# Mutations at a Nanobody Interface: An NTF2-Family Protein as Target

The target is a nuclear transport factor 2 family protein from Actinomycetota.

Target sequence: MSVHDDLLELERAAWKAFSSDGDSAAAFYEQVLARHVLMLLPGGLVIDDRAQIVDSMRGAPWTSFELSNERVLQLTEGSAVGAYQATARRGKSDYTALFNSTYVREGDSWRLAVHQQTPV

Starting nanobody sequence: QVQLVESGGGLVQAGGSLTLSCVASGRTSSNNIMGWFRQAPGKEREFVAAIFGSGGYTNYADSVKGRFTISRDDAKNTVYLQMNSLKPEETAVYYCAAKLDIFNIYHEDDYEYWGQGTQVTVSS

Modelled complex:
């Protein structure tokens, strides 16, 4: 599989976990996070603590999501960025944002090192 | 399971001040995002303020900025809403809410746990 397909498969798996339950989302992130992580989130929130990141995925499940405008930018053999727009809904809540997920190779696996959300 | 109990509501004259408290119990985490919502008669529940666990980031509805202050005391599992310069249109039931995820904070459906509410009445 290409790097493009690998990264987008990881991002779709994350959204499926977000749409399942909080423990599934936390378990997914526990396995996918790189050794060093950084999240840049709306409202100027920055999280770099691994345990806090995992706990921050334990939310109410999204009932639907749609990814669009997917692109992958491979920076090196061991680093690549997946970017896309996501629209997600739960109840009457609608959330639309641009996503940037930067993955690094750790052994044979792509691991999430940087994650950024820009609401639109 | 998390339980939230609000207190501190009551009757206050316009221009006055009131402090609401919300005590959390059960399987709580200092990483929870805690928020306040309010519902006036005949209206939908609306966002008032939220406070993040780590870092202490706060967010406010535009209508309350500069007058309301949200804070937390993690040792007591308590979140406070200090309301100053209260206006009659802020008469509502005020609800405490909690969530873990960080995606969105503004809609009631973004929050998993809710208190039963406390009435605030602002007289002119």
């Amino acid at each position: 599989m290409s790097v493009h397909d690998d990264l987008l498969e990881l991002e779709r798996a994350a959204w499926k976990a977000f749409s399942s339950d909080g423990d599934s989302a936390a378990a997914f992130y526990e396995q996918v996070l790189a050794r060093h992580v950084l999240m840049l989130l709306p409202g100027g929130l920055v999280i770099d603590d691994r345990a806090q990141i995992v706990d921050s995925m334990r939310g109410a499940p999204w009932t639907s999501f749609e990814l669009s405008n997917e692109r992958v930018l491979q920076l090196t053999e061991g680093s690549a960025v997946g970017a896309y727009q996501a629209t997600a809904r739960r109840g009457k809540s609608d959330y639309t944002a641009l996503f940037n997920s930067t993955y690094v190779r750790e052994g044979d696996s792509w691991r999430l090192a940087v994650h950024q959300q820009t609401p639109v | 399971q998390v339980q939230l109990v609000e207190s501190g509501g009551g009757l206050v004259q316009a221009g006055g001040s009131l402090t609401l408290s919300c005590v959390a119990s059960g399987r709580t985490s200092s990483n929870n995002i805690m928020g306040w919502f309010r519902q006036a008669p005949g209206k939908e529940r609306e966002f008032v303020a939220a406070i993040f666990g780590s870092g202490g980031y706060t967010n406010y509805a535009d209508s309350v900025k500069g007058r309301f202050t949200i804070s937390r005391d993690d040792a007591k599992n308590t979140v406070y809403l200090q309301m100053n310069s209260l206006k009659p249109e802020e008469t509502a039931v005020y609800y405490c809410a909690a969530k873990l995820d960080i995606f969105n904070i503004y809609h009631e459906d973004d929050y998993e746990y809710w208190g039963q509410g406390t009435q605030v009445t602002v007289s002119s």

The structures are computed, and every gain, loss or neutral result below is likewise a computational estimate, not a measurement.

## Round 1: Glutamine in place of Glu112

The first parent sequence is the starting nanobody; after that, the parent is always the best design so far. Glu112 sits late in the nanobody's CDR3. Its side chain packs against the target's Gly59 and Ala60 and hydrogen-bonds to the backbone of Ala60. The mutation to glutamine keeps the length and removes the negative charge.

The variant is predicted to bind about as tightly as the parent sequence, which stays in place. Gln112 still packs on Gly59, but its hydrogen bond now goes to the backbone of the target's Arg58. A likely reason for the neutral result is that the amide, like the acid, can hydrogen-bond to backbone, so the charge seems to matter little here.

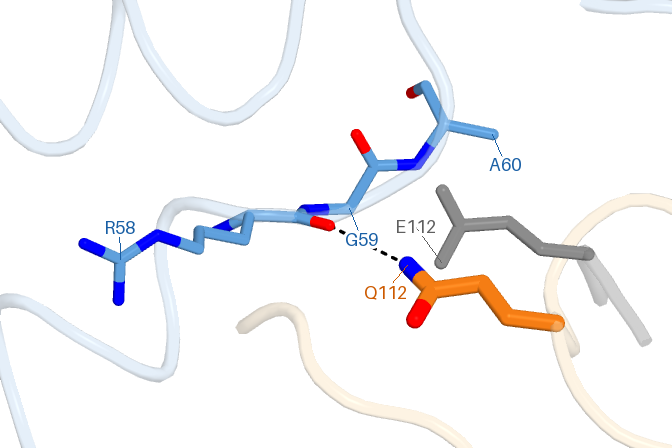
Glutamine in place of Glu112, with the old side chain in gray, the new one in orange and the target's Arg58, Gly59 and Ala60 in blue. Only one of the repeated predictions is pictured each time, with dashes for its possible hydrogen bonds; the description keeps to bonds found in a majority of the models.

## Round 2: Glycine in place of Thr28, tyrosine in place of Phe52, glutamine in place of Tyr57

Three mutations arrive together. Thr28, in the nanobody's CDR1, has no steady contact with the target. Phe52 and Tyr57 are both in CDR2: Phe52 packs on the target's Leu45, and Tyr57 on Gly44 and Leu45.

Predicted affinity is essentially unchanged, and the parent sequence is kept. Gly28 remains without contact, and Tyr52 still rests on Leu45. Gln57 keeps Leu45, gives up Gly44 and gains a hydrogen bond to the backbone of the target's Val46. That polar contact may offset the lost aromatic surface, though a trio cannot show what each mutation does alone.

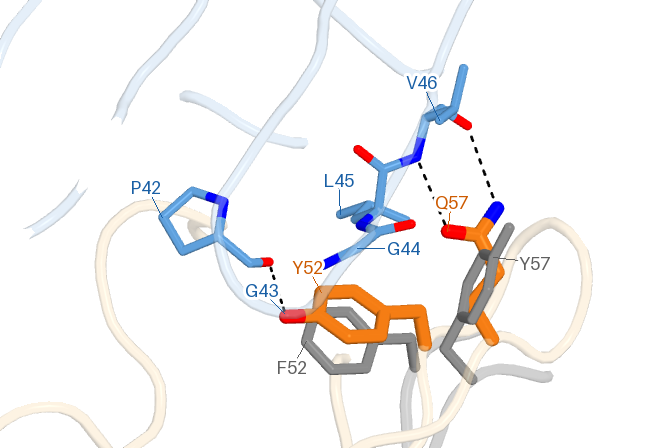
Tyrosine in place of Phe52 and glutamine in place of Tyr57, beside the target's Pro42, Gly43, Gly44, Leu45 and Val46.

## Round 3: Alanine in place of Ser54

Ser54, in the nanobody's CDR2, makes only slight contact with the target's Leu45 and Gln52. Alanine removes its hydroxyl and leaves a small, nonpolar side chain.

The result is neutral: the variant is predicted to bind as well as the parent sequence, which is not replaced. Ala54 makes the same light contacts. The hydroxyl had no hydrogen bond to the target, which probably explains why losing it costs nothing.

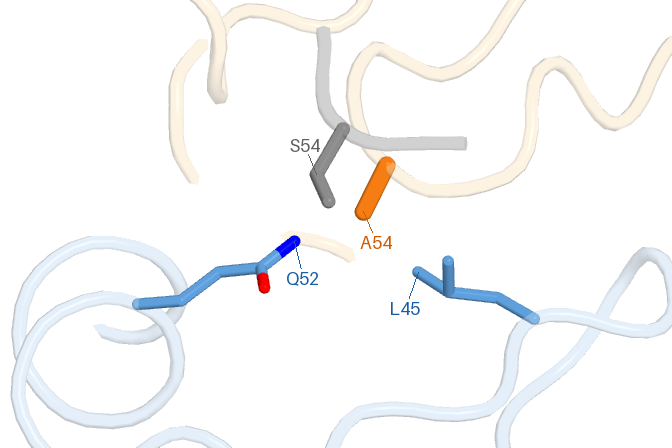
Alanine in place of Ser54, near the target's Leu45 and Gln52.

## Round 4: Tyrosine in place of Phe103

Phe103, in the nanobody's CDR3, is surrounded by target residues: it packs against Trp15, Phe18, Trp62, Tyr95, Phe99 and Gln117. Tyrosine keeps the ring and adds a hydroxyl.

This variant is predicted to bind more weakly, so the parent sequence stands. Tyr103 still touches Phe18, Trp62, Tyr95 and Gln117 and adds Met57, but it no longer packs on Trp15 or Phe99. Asn104 next door gains a hydrogen bond to the target's Ser93, which does not make up the difference. The likely cause is the polar hydroxyl, which suits a largely aromatic pocket poorly.

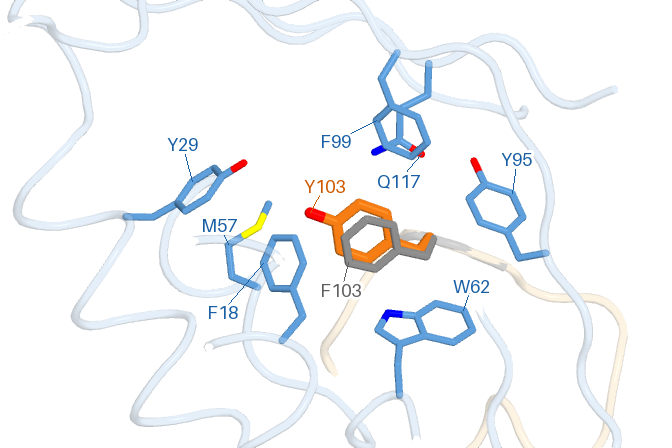
Tyrosine in place of Phe103, among the target's Phe18, Tyr29, Met57, Trp62, Tyr95, Phe99 and Gln117.

## Round 5: Methionine in place of Tyr57

Tyr57 in CDR2 packs on the target's Gly44 and Leu45. Methionine exchanges the aromatic ring for a flexible, nonpolar chain.

No real change in binding is predicted, and the parent sequence carries on. Met57 keeps its hold on Leu45 and loses Gly44. Since Leu45 is itself nonpolar, a greasy side chain without a ring is probably enough to preserve the main contact.

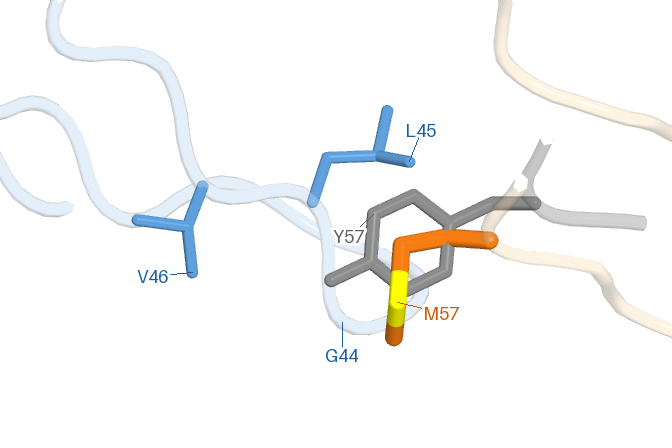
Methionine in place of Tyr57, facing the target's Gly44, Leu45 and Val46.

## Round 6: Arginine in place of Ser54, leucine in place of Ile102, tyrosine in place of Asp109

Ser54 in CDR2 brushes the target's Leu45 and Gln52. The other two residues are in CDR3: Ile102 packs on the target's Leu41 and Ser56, while Asp109 packs on Gly91 and hydrogen-bonds to the backbone of Lys92.

Together, the three mutations give a variant that is predicted to bind more tightly, and all three are carried into the new parent sequence. Arg54 forms a salt bridge with the target's Asp49, Leu102 adds Ile47 to its earlier contacts, and Tyr109 packs on Lys92 and Ser93. Not everything improves: His107 loses its packing on those same two residues. New charge pairing and wider nonpolar contact plausibly help, but the credit cannot be divided among the three.

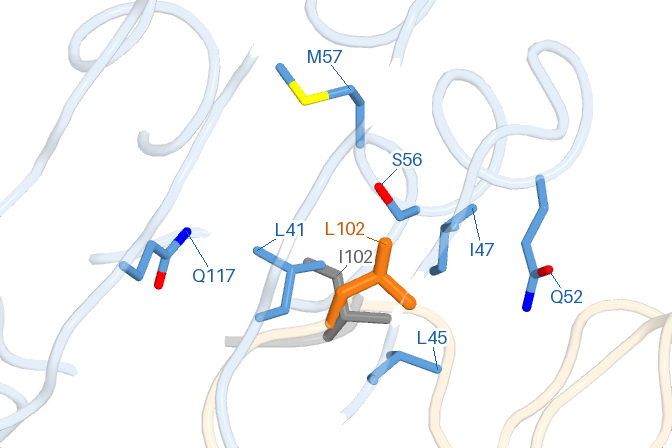
Leucine in place of Ile102, near the target's Leu41, Leu45, Ile47, Gln52, Ser56, Met57 and Gln117.

## Round 7: Glutamic acid in place of Asp101, lysine in place of Tyr109, glycine in place of Asp110

All three positions lie in CDR3. Asp101 and Asp110 each form a salt bridge with the target's Arg90, and Asp110 also hydrogen-bonds to Ser93. Tyr109 packs on Lys92 and Ser93.

The variant is predicted to bind far more weakly, and the parent sequence is retained. The model no longer places the three new side chains reliably, so their contacts cannot be read. Charge offers a reasonable partial explanation: glycine at 110 has no acid to pair with Arg90, and Lys109 brings a positive charge towards Lys92. Which mutation does the most harm stays open.

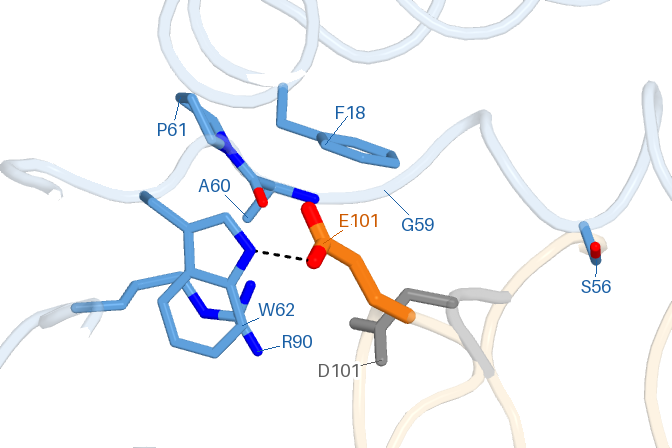
Glutamic acid in place of Asp101, near the target's Phe18, Ser56, Gly59, Ala60, Pro61, Trp62 and Arg90.

## Round 8: Tryptophan in place of Tyr57

In the current parent sequence, Tyr57 of CDR2 packs on the target's Leu45. Tryptophan is a larger aromatic residue whose ring system can also hydrogen-bond.

The variant is predicted to bind more tightly, and Trp57 joins the parent sequence. It packs on Gly43 and Leu45 and hydrogen-bonds to the backbone of Gly43. Nearby, Asn31 gains a hydrogen bond to Gln52, and Phe52 now packs on Ile47 and Gln52. The salt bridge between Arg54 and the target's Asp49 disappears, so the gain does not depend on it. Greater aromatic surface plus a hydrogen bond is the probable reason.

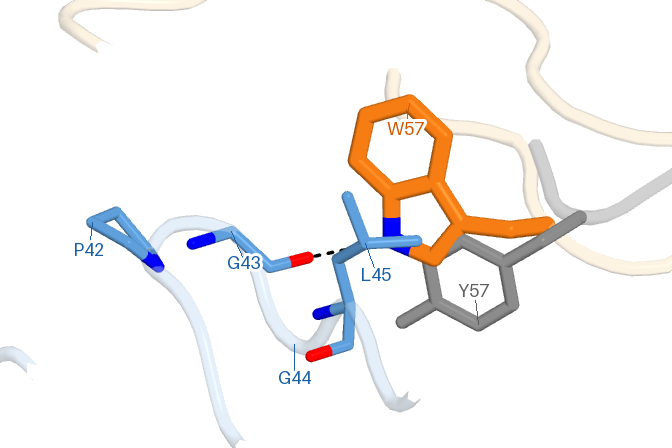
Tryptophan in place of Tyr57, against the target's Pro42, Gly43, Gly44 and Leu45.

## Round 9: Leucine in place of Asn31, tryptophan in place of Phe52, leucine in place of Ile105

Asn31 in CDR1 packs on the target's Gln52 and Asp55 and hydrogen-bonds to both. Phe52 in CDR2 packs on Leu45, Ile47, Gln52 and Ser56. Ile105 in CDR3 lightly touches Pro42 and Gly43.

Predicted binding is much weaker, and the parent sequence remains. Leu31 and Leu105 have no steady contact, while Trp52 keeps all its partners except Ser56. The backbone hydrogen bonds from Leu100 to the target's Arg58 and Gly59 are also lost. Leucine cannot replace asparagine's side-chain hydrogen bonds, which probably accounts for part of the drop; the shares of the other two mutations are unknown.

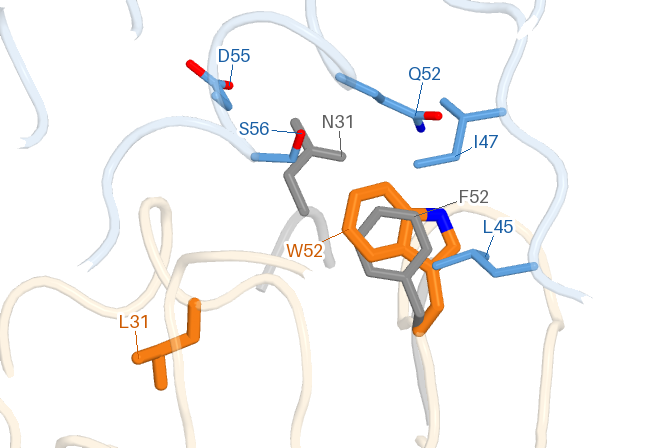
Leucine in place of Asn31 and tryptophan in place of Phe52, near the target's Leu45, Ile47, Gln52, Asp55 and Ser56.

## Round 10: Glutamine in place of Trp57

Trp57 in CDR2 packs on the target's Gly43 and Leu45 and hydrogen-bonds to the backbone of Gly43. Glutamine is smaller and polar, with no ring.

The variant is predicted to bind about equally well, and the parent sequence keeps its tryptophan. Gln57 packs on Leu45 and Val46 and hydrogen-bonds to the backbone of Val46. Around it, Asn31 loses its hydrogen bond to Gln52, and Phe52 lets go of Gln52 and Ser56. The new backbone hydrogen bond may balance these losses.

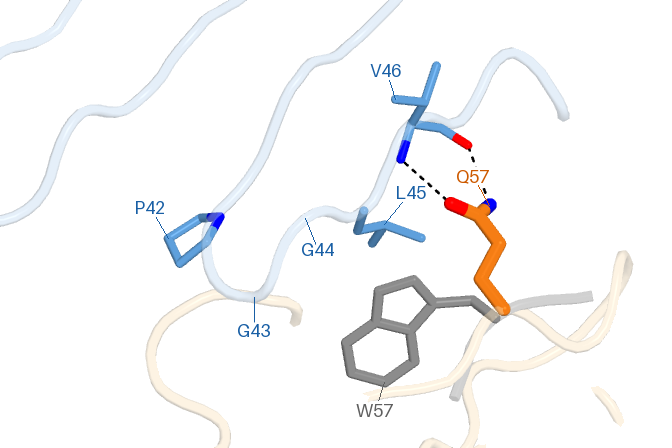
Glutamine in place of Trp57, beside the target's Pro42, Gly43, Gly44, Leu45 and Val46.

## Round 11: Asparagine in place of His107

His107, in CDR3, has no steady contact with the target in the present parent sequence. Asparagine is smaller, and polar without a ring.

The variant is predicted to bind more tightly, and Asn107 enters the parent sequence. The visible change is modest: Asn107 lightly touches the target's Ser93 and Asp94, both polar, and Phe103 packs on Phe99. These contacts hardly explain the improvement.

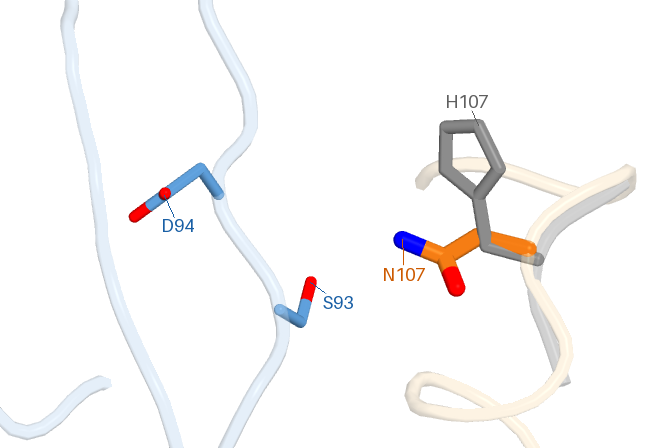
Asparagine in place of His107, near the target's Ser93 and Asp94.

## Round 12: Serine in place of Asp101, isoleucine in place of Leu102, tyrosine in place of Phe103

Three neighbors in CDR3 change at once. Asp101 packs on the target's Gly59 and forms a salt bridge with Arg90. Leu102 packs on Leu41, Leu45 and Ser56. Phe103 fills the pocket formed by Trp15, Phe18, Trp62, Tyr95, Phe99 and Gln117.

The trio is predicted to bind far more weakly, leaving the parent sequence unchanged. Ser101 makes only light contacts, with no salt bridge. Ile102 keeps its partners and adds Ile47. Tyr103 hydrogen-bonds to Gln117 but packs only on that residue and Trp62. The lost charge pair and reduced aromatic packing are the likeliest causes, though their shares cannot be separated.

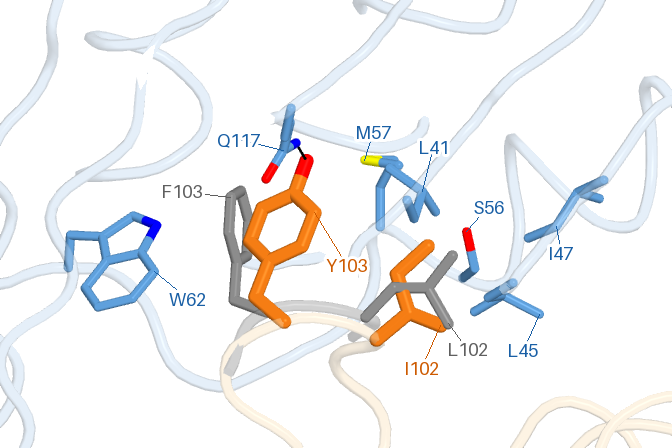
Isoleucine in place of Leu102 and tyrosine in place of Phe103, near the target's Leu41, Leu45, Ile47, Ser56, Met57, Trp62 and Gln117.

## Round 13: Aspartic acid in place of Lys99

Lys99, at the start of CDR3, lies close to the target's Arg90, a residue of the same charge. Aspartic acid reverses the charge on the nanobody's side.

The mutation is predicted to weaken binding greatly, so Lys99 stays in the parent sequence. Asp99 makes no steady contact, not even with Arg90. Elsewhere, Asn31 loses its hydrogen bond to Asp55, and Leu100 its backbone bond to Arg58. Simple charge attraction would suggest the opposite result, and the contacts do not settle why it fails to appear.

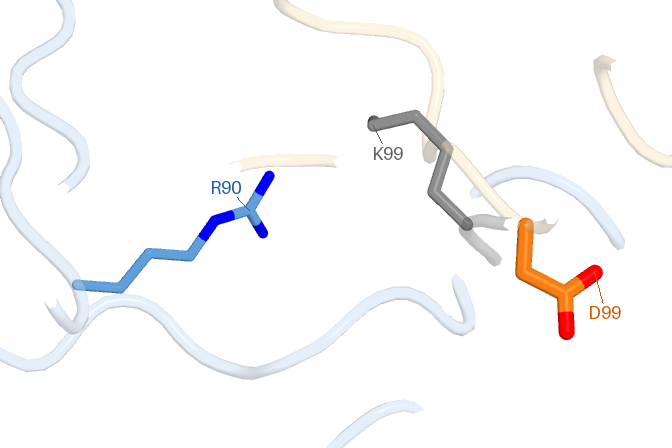
Aspartic acid in place of Lys99, near the target's Arg90.

## Round 14: Arginine in place of Lys99

Lys99 again starts out near the target's Arg90. Arginine preserves the positive charge on a bulkier side chain.

The variant is predicted to bind more weakly, and the parent sequence holds. Arg99 remains close to Arg90, like charge beside like, while Leu100 loses its backbone hydrogen bonds to Arg58 and Gly59. The extra bulk may disturb this stretch of CDR3, but that is only a possibility.

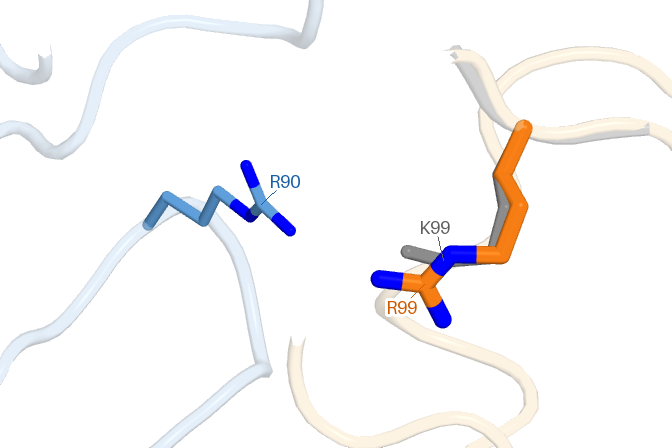
Arginine in place of Lys99, near the target's Arg90.

## Round 15: Asparagine in place of Asp101

Asp101 in CDR3 packs on the target's Gly59 and pairs with Arg90 in a salt bridge. Asparagine is nearly the same size but uncharged.

Predicted binding falls sharply, and the parent sequence keeps its aspartic acid. Asn101 only grazes Ser56, Gly59, Ala60 and Arg90. Because size barely changes, the missing negative charge is the most likely reason.

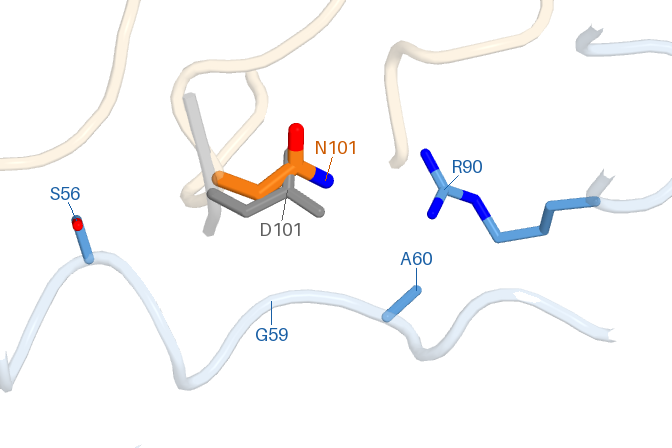
Asparagine in place of Asp101, near the target's Ser56, Gly59, Ala60 and Arg90.

## Round 16: Arginine in place of Asp110

Asp110, towards the end of CDR3, forms a salt bridge with the target's Arg90 and a hydrogen bond to Ser93. Arginine reverses its charge.

The variant is predicted to bind far more weakly, and the parent sequence is not replaced. Arg110 turns to other partners, packing on Trp62 and hydrogen-bonding to the backbone of Ala60. The salt bridge between Asp101 and Arg90 is lost as well. Placing a positive charge where an acid had paired with Arg90 probably explains much of the fall.

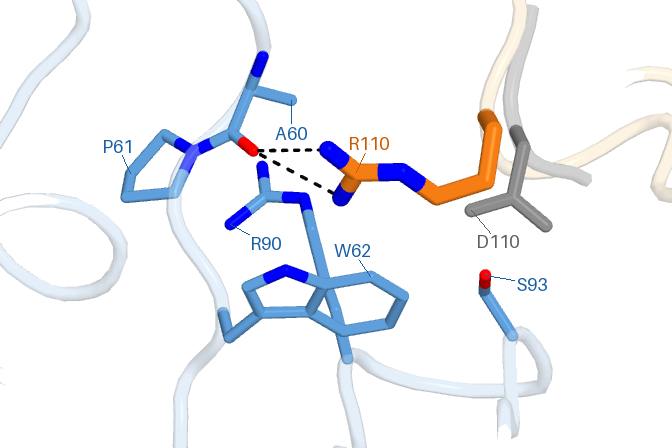
Arginine in place of Asp110, near the target's Ala60, Pro61, Trp62, Arg90 and Ser93.

## The final sequence

The best design carries Arg54, Trp57, Leu102, Asn107 and Tyr109, and is predicted to bind far more tightly than the starting nanobody. The model of its interface is only moderately confident.

Final nanobody sequence: QVQLVESGGGLVQAGGSLTLSCVASGRTSSNNIMGWFRQAPGKEREFVAAIFGRGGWTNYADSVKGRFTISRDDAKNTVYLQMNSLKPEETAVYYCAAKLDLFNIYNEYDYEYWGQGTQVTVSS

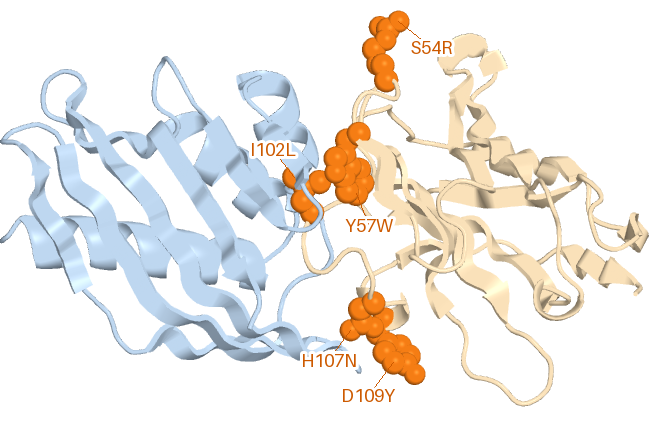
The whole final complex, with the target in pale blue, the nanobody in pale orange and the side chains that differ from the start as orange spheres.

## What this target wants from a binder

The predictions favor a CDR3 that brings negative charge to the target's Arg90. Aspartic acid at 101 is the clearest need: asparagine alone is much weaker, and the groups containing glutamic acid or serine there also fail. Aspartic acid at 110 looks similarly valuable, since arginine alone is very costly.

Position 103 calls for phenylalanine in the pocket lined by Trp15, Phe18, Trp62, Tyr95 and Phe99. Tyrosine, with its added hydroxyl, is weaker by itself. Lysine is favored at 99 over both arginine and aspartic acid, for reasons the contacts leave unclear.

In CDR2, position 57 is tolerant. Tryptophan improves on tyrosine, yet glutamine matches tryptophan, so contact with Leu45 and a hydrogen bond to nearby backbone both appear useful. Asparagine at 31 pairs well with Gln52 and Asp55, though its replacement by leucine is tested only in company. Asparagine at 107 is favored over histidine, again without a clear explanation. Arg54, Leu102 and Tyr109 help as a group, and their separate worth is unknown.

What the predictions advise against is removing or reversing the acids facing Arg90, and putting a polar group into the aromatic pocket.